The target is a GrpB family protein from Halobacteria.

Target sequence: MSETPIKVVEYNPNWPNQFKSERQRLTTVLNEYTARIEHIGSTAVEGLRAKPIIDITAVVTDLNGLWGDIDKLSAGFGYELSHIPSNWLFLQRTEDSGQSYNLHLIKESSNQWKDDLLFREYLRSYPDVRNEYATVKQEAAESHPNNITEYNAAKNDFCASVLERAKDDDSIQISTRES

Starting binder sequence: SAEERAREARRRNRALLEGFEEGMREFKDDPEKVDEIFEIFFAKMRELKKEFPFEFAEYKNRR

Co-folded model of the target and the binder:
Amino acid sequence: MSETPIKVVEYNPNWPNQFKSERQRLTTVLNEYTARIEHIGSTAVEGLRAKPIIDITAVVTDLNGLWGDIDKLSAGFGYELSHIPSNWLFLQRTEDSGQSYNLHLIKESSNQWKDDLLFREYLRSYPDVRNEYATVKQEAAESHPNNITEYNAAKNDFCASVLERAKDDDSIQISTRES
Amino acid sequence: SAEERAREARRRNRALLEGFEEGMREFKDDPEKVDEIFEIFFAKMRELKKEFPFEFAEYKNRR
């Protein structure tokens, strides 16, 4: 629930490197509790305009052990627990430069992280669909410039359609054997 | 009103987080209790989502 005006910006080619740097930091805490740490969301799709927030999914194999070390994410890394969605933990960090990160700690047994990767891969594979999504996001931001809930709701049907198509497309595979 | 619902949803989220963190702090050295606390608070969030479906909808924040 954002109090800040919604801002959709052009793709920033530095986003992949910012993710890689943050993954390296997160690995120092999360390595023994996670199977993979993935760049997800619109900033993970080259050429896609997005809110400039890097979304990260850590696929958790040992949630209990991770929780025993959770203070390392807060004290040294600046993450704060924001929300407990069903089946995962949502943490947020904004660095001094203003770059924001959303960290999603999702159980490996949950299908939610696989859906996020399928969505990402579909948009990476089909530039015309990626460009359609850019239009959908721009229209949603124009219609709901200060209401993150309504912005997200305006994109919901498009995103659900993309995920359904990705699940039915045999050429779209997620790298469950390699991260 | 929509504003009142959003404010209430934020208040309920904060209360839920505070309870979660308190329980985790109290039982941090008891793995079975930690697992139980996760399940209890995941269930509490499922119930809150039924009451505040728009406000707690997981609208592709990951997308």

All structures and effects described here come from computational prediction, and none has been confirmed by experiment.

The first step mutates binder residue F54->E, and the predicted effect is negative. In the starting design, this loop phenylalanine rests against target T149. With glutamate in its place, the binder cannot be positioned on the target with confidence, so there are no reliable new contacts to compare. Exchanging a large nonpolar ring for a carboxylate may remove support for this part of the binder. The starting design remains the parent, the best design so far and the one on which the next mutation is made.

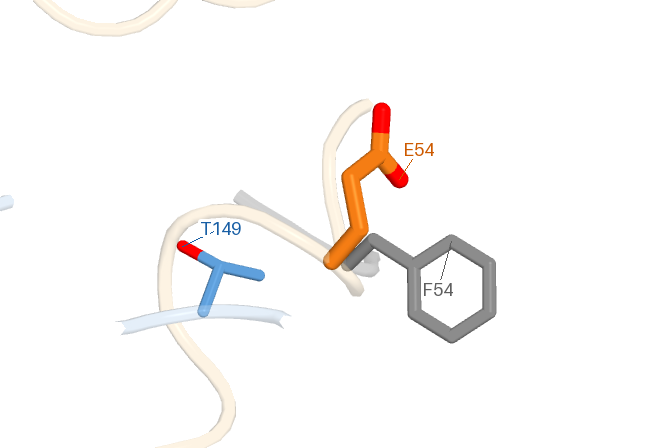
F54->E near target T149, with the variant laid onto the earlier design's pose; in the close-ups the old side chain is gray, the new one orange and the target's residues blue. In every panel, a dashed line is a polar contact in that particular model; only those that persist from model to model count as bonds in the text.

The next step, F42->W in the binder's second helix, is predicted to improve binding greatly. The phenylalanine lies among target L63, I84, N87 and W88. Tryptophan keeps the contacts with L63, I84 and N87, reaches S86 and K107, and hydrogen-bonds to the target backbone at P85 and W88. This site combines nonpolar side chains with accessible backbone, which probably suits an indole: the ring supplies a broad surface and an NH donor that phenylalanine lacks.

Nearby, binder F41 meets target I84 and binder R46 gains a hydrogen bond to target S86. Binder E39 loses its salt bridge to target K107, and binder M45 loses touch with target H83 and P85, but the gains evidently outweigh these losses. W42 is carried forward.

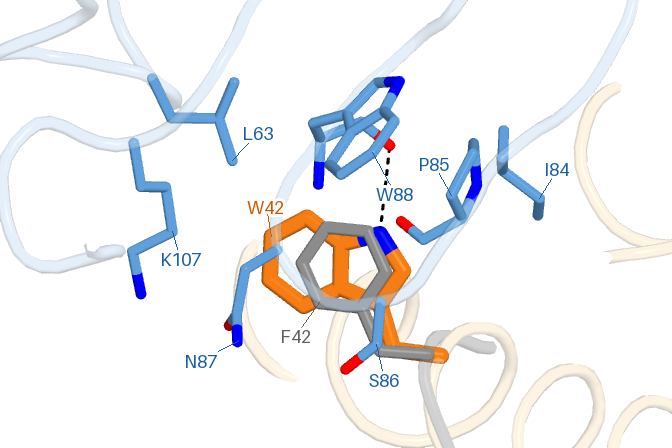
F42->W among target L63, I84, P85, S86, N87, W88 and K107.

The following step combines L16->I and K60->T, and the pair ranks better than the parent. In the binder's first helix, L16 lies against target I84, whereas isoleucine only grazes it. Binder loop residue K60 has no stable partner on the target, whereas threonine settles against target P85 and W88. Binder N13 and M45 also pick up contacts with target H83, the former through a hydrogen bond, while binder F41 leaves target I84.

A short, branched threonine may fit against these rings more readily than a long, flexible lysine. Neither mutation is tested alone, however, so the gain belongs to the pair, and both enter the parent.

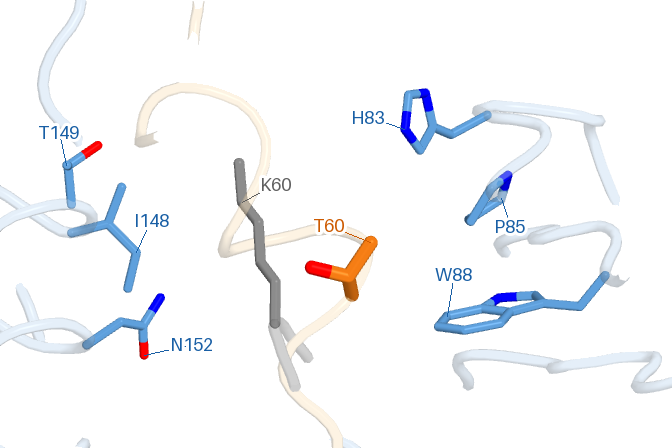
K60->T with target P85 and W88 and the surrounding H83, I148, T149 and N152.

On this new parent, F54->E is strongly disfavored by the calculation. The phenylalanine now makes only glancing contact with target T149. Glutamate actually sits more closely against T149 and hydrogen-bonds to it through its own backbone, while binder N13 loses its hydrogen bond to target H83. The local contacts do not explain so large a penalty. Since the mutation fares poorly in both backgrounds, the ring may help shape the binder, or negative charge may be unwelcome here. F54 stays.

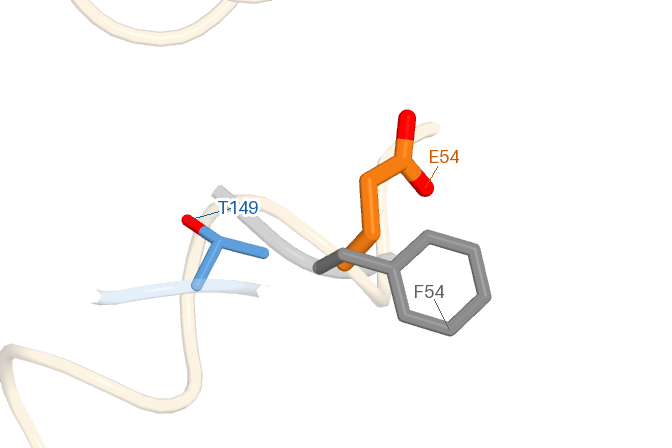
F54->E beside target T149.

Near the binder's C terminus, R62->P has a positive predicted effect. The loop arginine extends across target I40, W88, H104 and D116 and forms a salt bridge with D116. Proline retains only I40 from that set and adds target D55, and neighboring binder N61 loses its hydrogen bond and packing with target N152.

A tally of lost interactions would suggest the opposite result. One plausible explanation is that proline restricts the backbone and holds the tail in a useful shape, while binder R63 still offers a positive charge to target D116. P62 joins the parent.

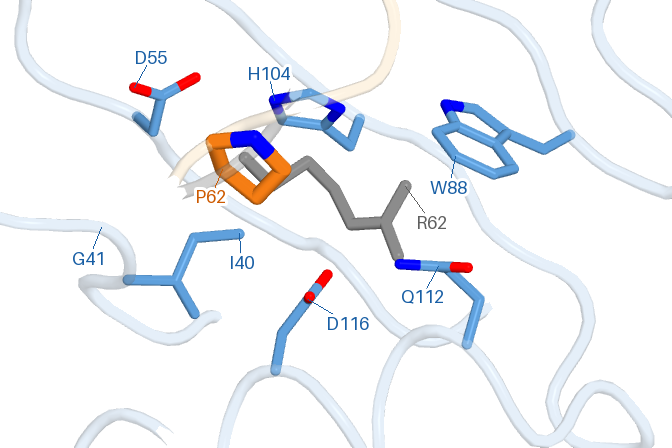
R62->P with target I40, D55, W88, H104 and D116.

Together, V34->L and E58->I rank far worse. Valine in the binder's second helix fits against target N64, and the longer leucine hardly reaches that residue, perhaps because its branching suits the space less well. In the third helix, isoleucine contacts target I148 just as glutamate does, so the added hydrophobicity brings no new partner. The penalty cannot be assigned to either mutation from this step, and both are dropped.

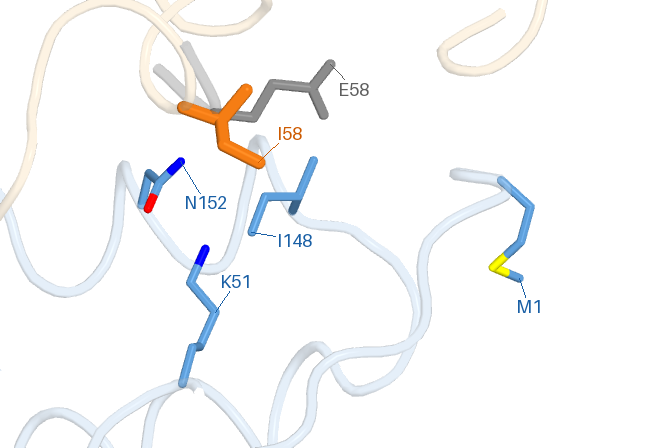
E58->I with target I148 and the nearby M1, K51 and N152.

The single mutation E58->F is predicted to impair binding. The ring leaves target I148, the glutamate's partner, and lies against target N152, A153 and N156. Contacts shift elsewhere too: binder E21, F54 and T60 reach target L81, E150 and H83, respectively, while binder A57 loses target N152 and binder Y59 loses target F90. The bulky ring seems to be accommodated by moving the third helix, at the expense of its existing fit. The parent is unchanged.

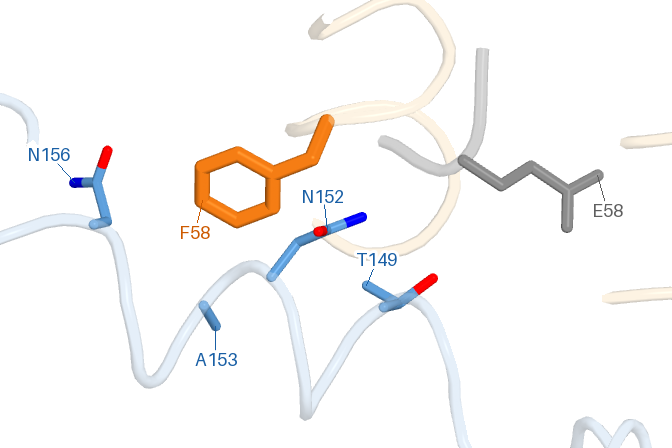
E58->F with target T149, N152, A153 and N156, the old binder laid onto the new pose.

With E58->Q, the ranking is essentially unchanged. Glutamine has nearly the shape of glutamate and preserves the contact with target I148. This suggests that the negative charge is dispensable and that the side chain's size and shape matter more. With no clear gain, E58 is retained.

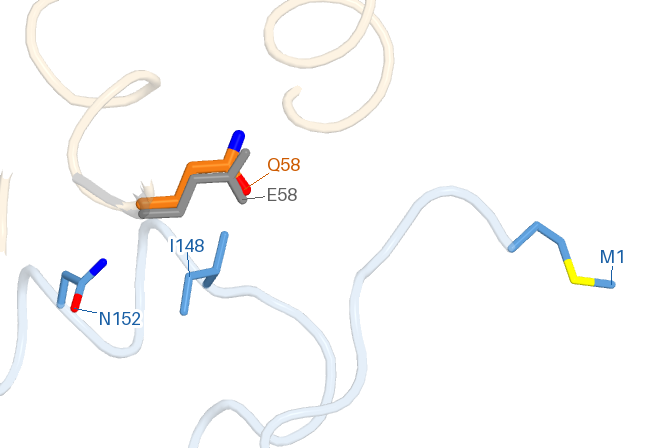
E58->Q with target I148, M1 and N152.

In the binder's first helix, R10->V has a neutral predicted effect. Arginine touches target M1, and the shorter valine finds no consistent partner. At the other end of the binder, P62 gains contact with target H104. The contact with the target's N-terminal residue appears to contribute little, as might be expected at a chain end. The parent keeps R10.

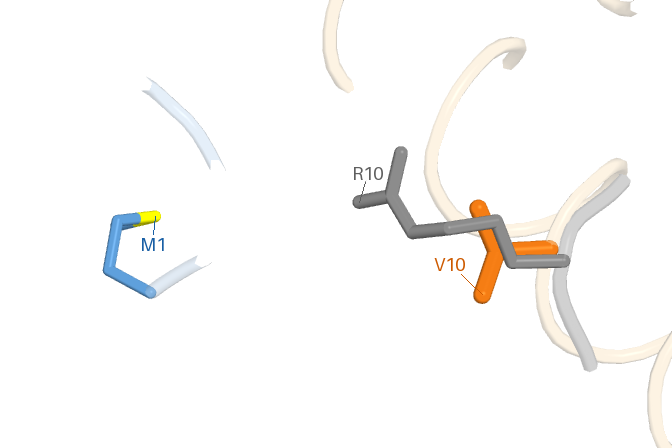
R10->V near target M1.

The calculation disfavors the next mutation, V34->A. Alanine keeps only a faint contact with target N64, against which valine sits snugly. Binder P62 again reaches target H104, without rescuing the design. Both the smaller alanine and the earlier leucine weaken the N64 contact, which suggests that valine's compact, branched shape suits this position, although leucine was tested only with a second mutation. V34 stays.

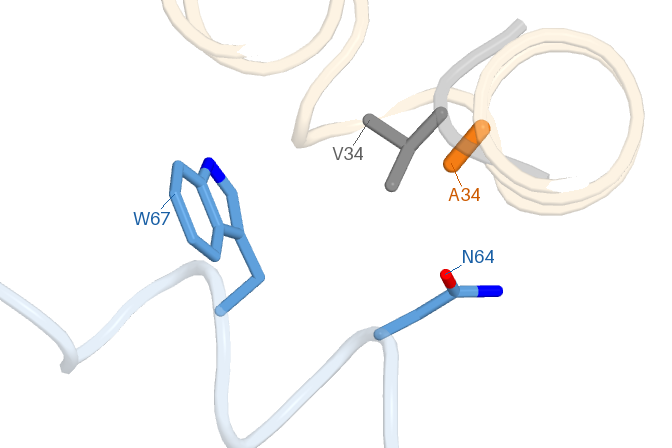
V34->A with target N64 and W67.

R10->M ranks about level with the parent. Methionine preserves the contact with target M1, and elsewhere binder E58 forms a salt bridge with target K51. Arginine, valine and methionine thus perform alike whether or not they reach M1, so position 10 appears tolerant of both size and charge. The mutation is not adopted.

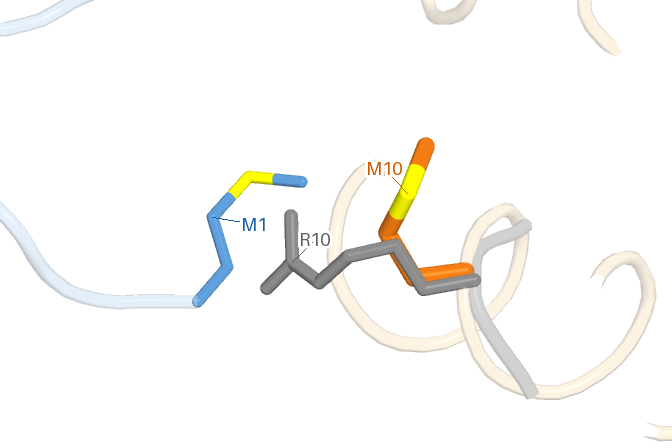
R10->M near target M1.

For F38->W in the binder's second helix, the predicted effect is strongly negative. Both rings contact the same hydrophobic patch, made of target L63, W67 and L89. The differences lie farther along the helix, where binder W42 loses its hydrogen bond to the backbone of target W88 and binder R46 loses its bond to target S86. Binder P62 gains target H104.

Phenylalanine probably fills this patch already, so a larger ring may displace the helix and disturb its polar contacts. The substitution that is favored at position 42 therefore does not transfer to a site one turn away, and F38 is kept.

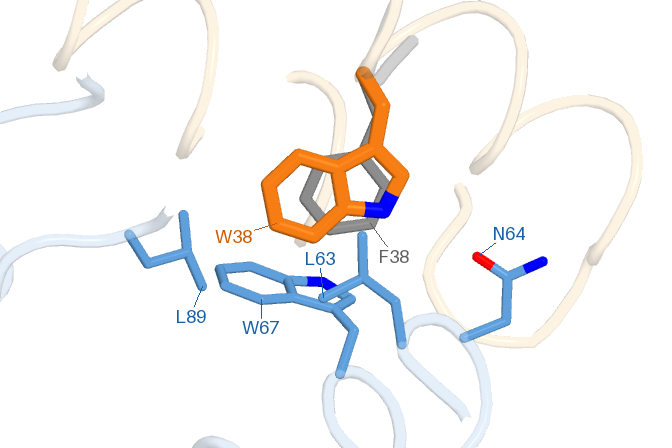
F38->W against target L63, N64, W67 and L89.

E55->M, in the binder's third helix, is predicted to impair binding severely. Glutamate and methionine both merely brush target T149. Farther away, binder E21 gains contact with target L81, and binder V34 loses target N64. These changes do not readily account for the size of the effect. Glutamate may help stabilize the start of its helix, where a negative charge is often favorable. E55 remains in the parent.

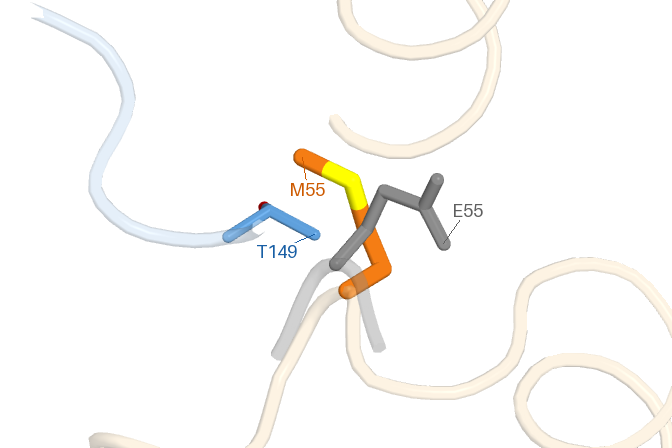
E55->M near target T149.

The step L17->F, in the binder's first helix, ranks much worse. Leucine and phenylalanine both cover the target stretch of L81, S82, H83 and I84. With the ring present, however, binder N13 loses its hydrogen bond to the backbone of target S82, and binder F20 loses target L81. Binder V34 moves from target N64 to W67, while binder W42 and F54 add contacts with target W88 and A153. The wider, more rigid side chain may push its neighbors away from a surface that leucine already matches. L17 is retained.

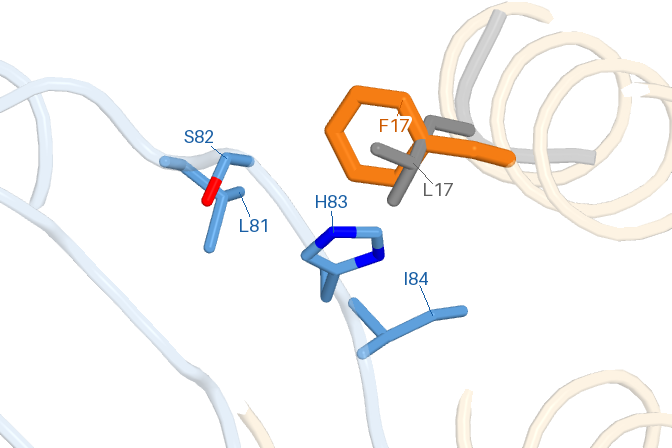
L17->F over target L81, S82, H83 and I84.

Y59->H in the binder's third helix is also heavily disfavored. Tyrosine spans target S82, H83 and F90, whereas histidine keeps H83 and F90 but no longer reaches S82. Binder W42 and F54 gain contacts with target W88 and A153, and binder E58 forms a salt bridge with target K51, yet these do not compensate. The smaller, more polar ring probably covers this partly aromatic surface less well. Y59 stays.

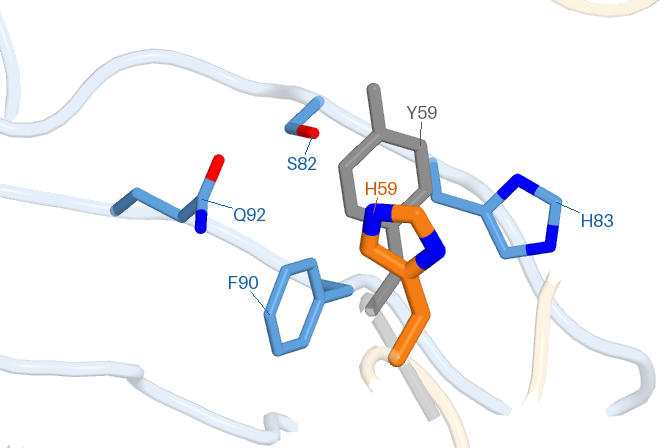
Y59->H with target S82, H83, F90 and Q92.

The best design overall carries L16->I, F42->W, K60->T and R62->P. It ranks far better than the starting design, and its interface is predicted with confidence.

Final binder sequence: SAEERAREARRRNRAILEGFEEGMREFKDDPEKVDEIFEIFWAKMRELKKEFPFEFAEYTNPR

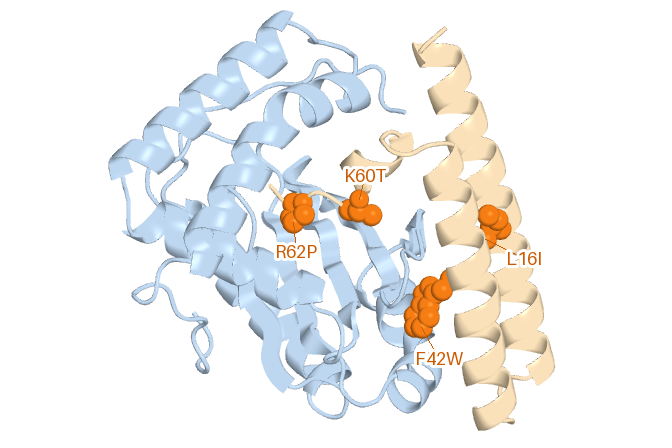
The whole final complex, with the target pale blue, the binder pale orange and the side chains that differ from the start shown as orange spheres.

The predictions favor a binder that closely follows the target segment from L81 to F90 and the adjacent L63 and W67. The clearest gain comes from tryptophan at binder position 42, which offers both nonpolar surface and hydrogen bonding to the target backbone. Around it, the calculation prefers leucine at 17, a compact valine at 34, phenylalanine at 38 and tyrosine at 59. Binder F20, M24 and M45 extend the nonpolar face, while N13, D35 and R46 supply hydrogen bonds and R63 pairs with target D116, although none of these is tested by mutation. In the tail, proline is favored at 62, and threonine at 60 is favored in combination with isoleucine at 16.

Binder position 10 appears permissive, and position 58 accepts glutamate or glutamine. The predictions argue against larger rings at 17 and 38, phenylalanine at 58, alanine at 34 and histidine at 59. They also disfavor glutamate at 54 and methionine at 55, even though the original residues there make little contact with the target.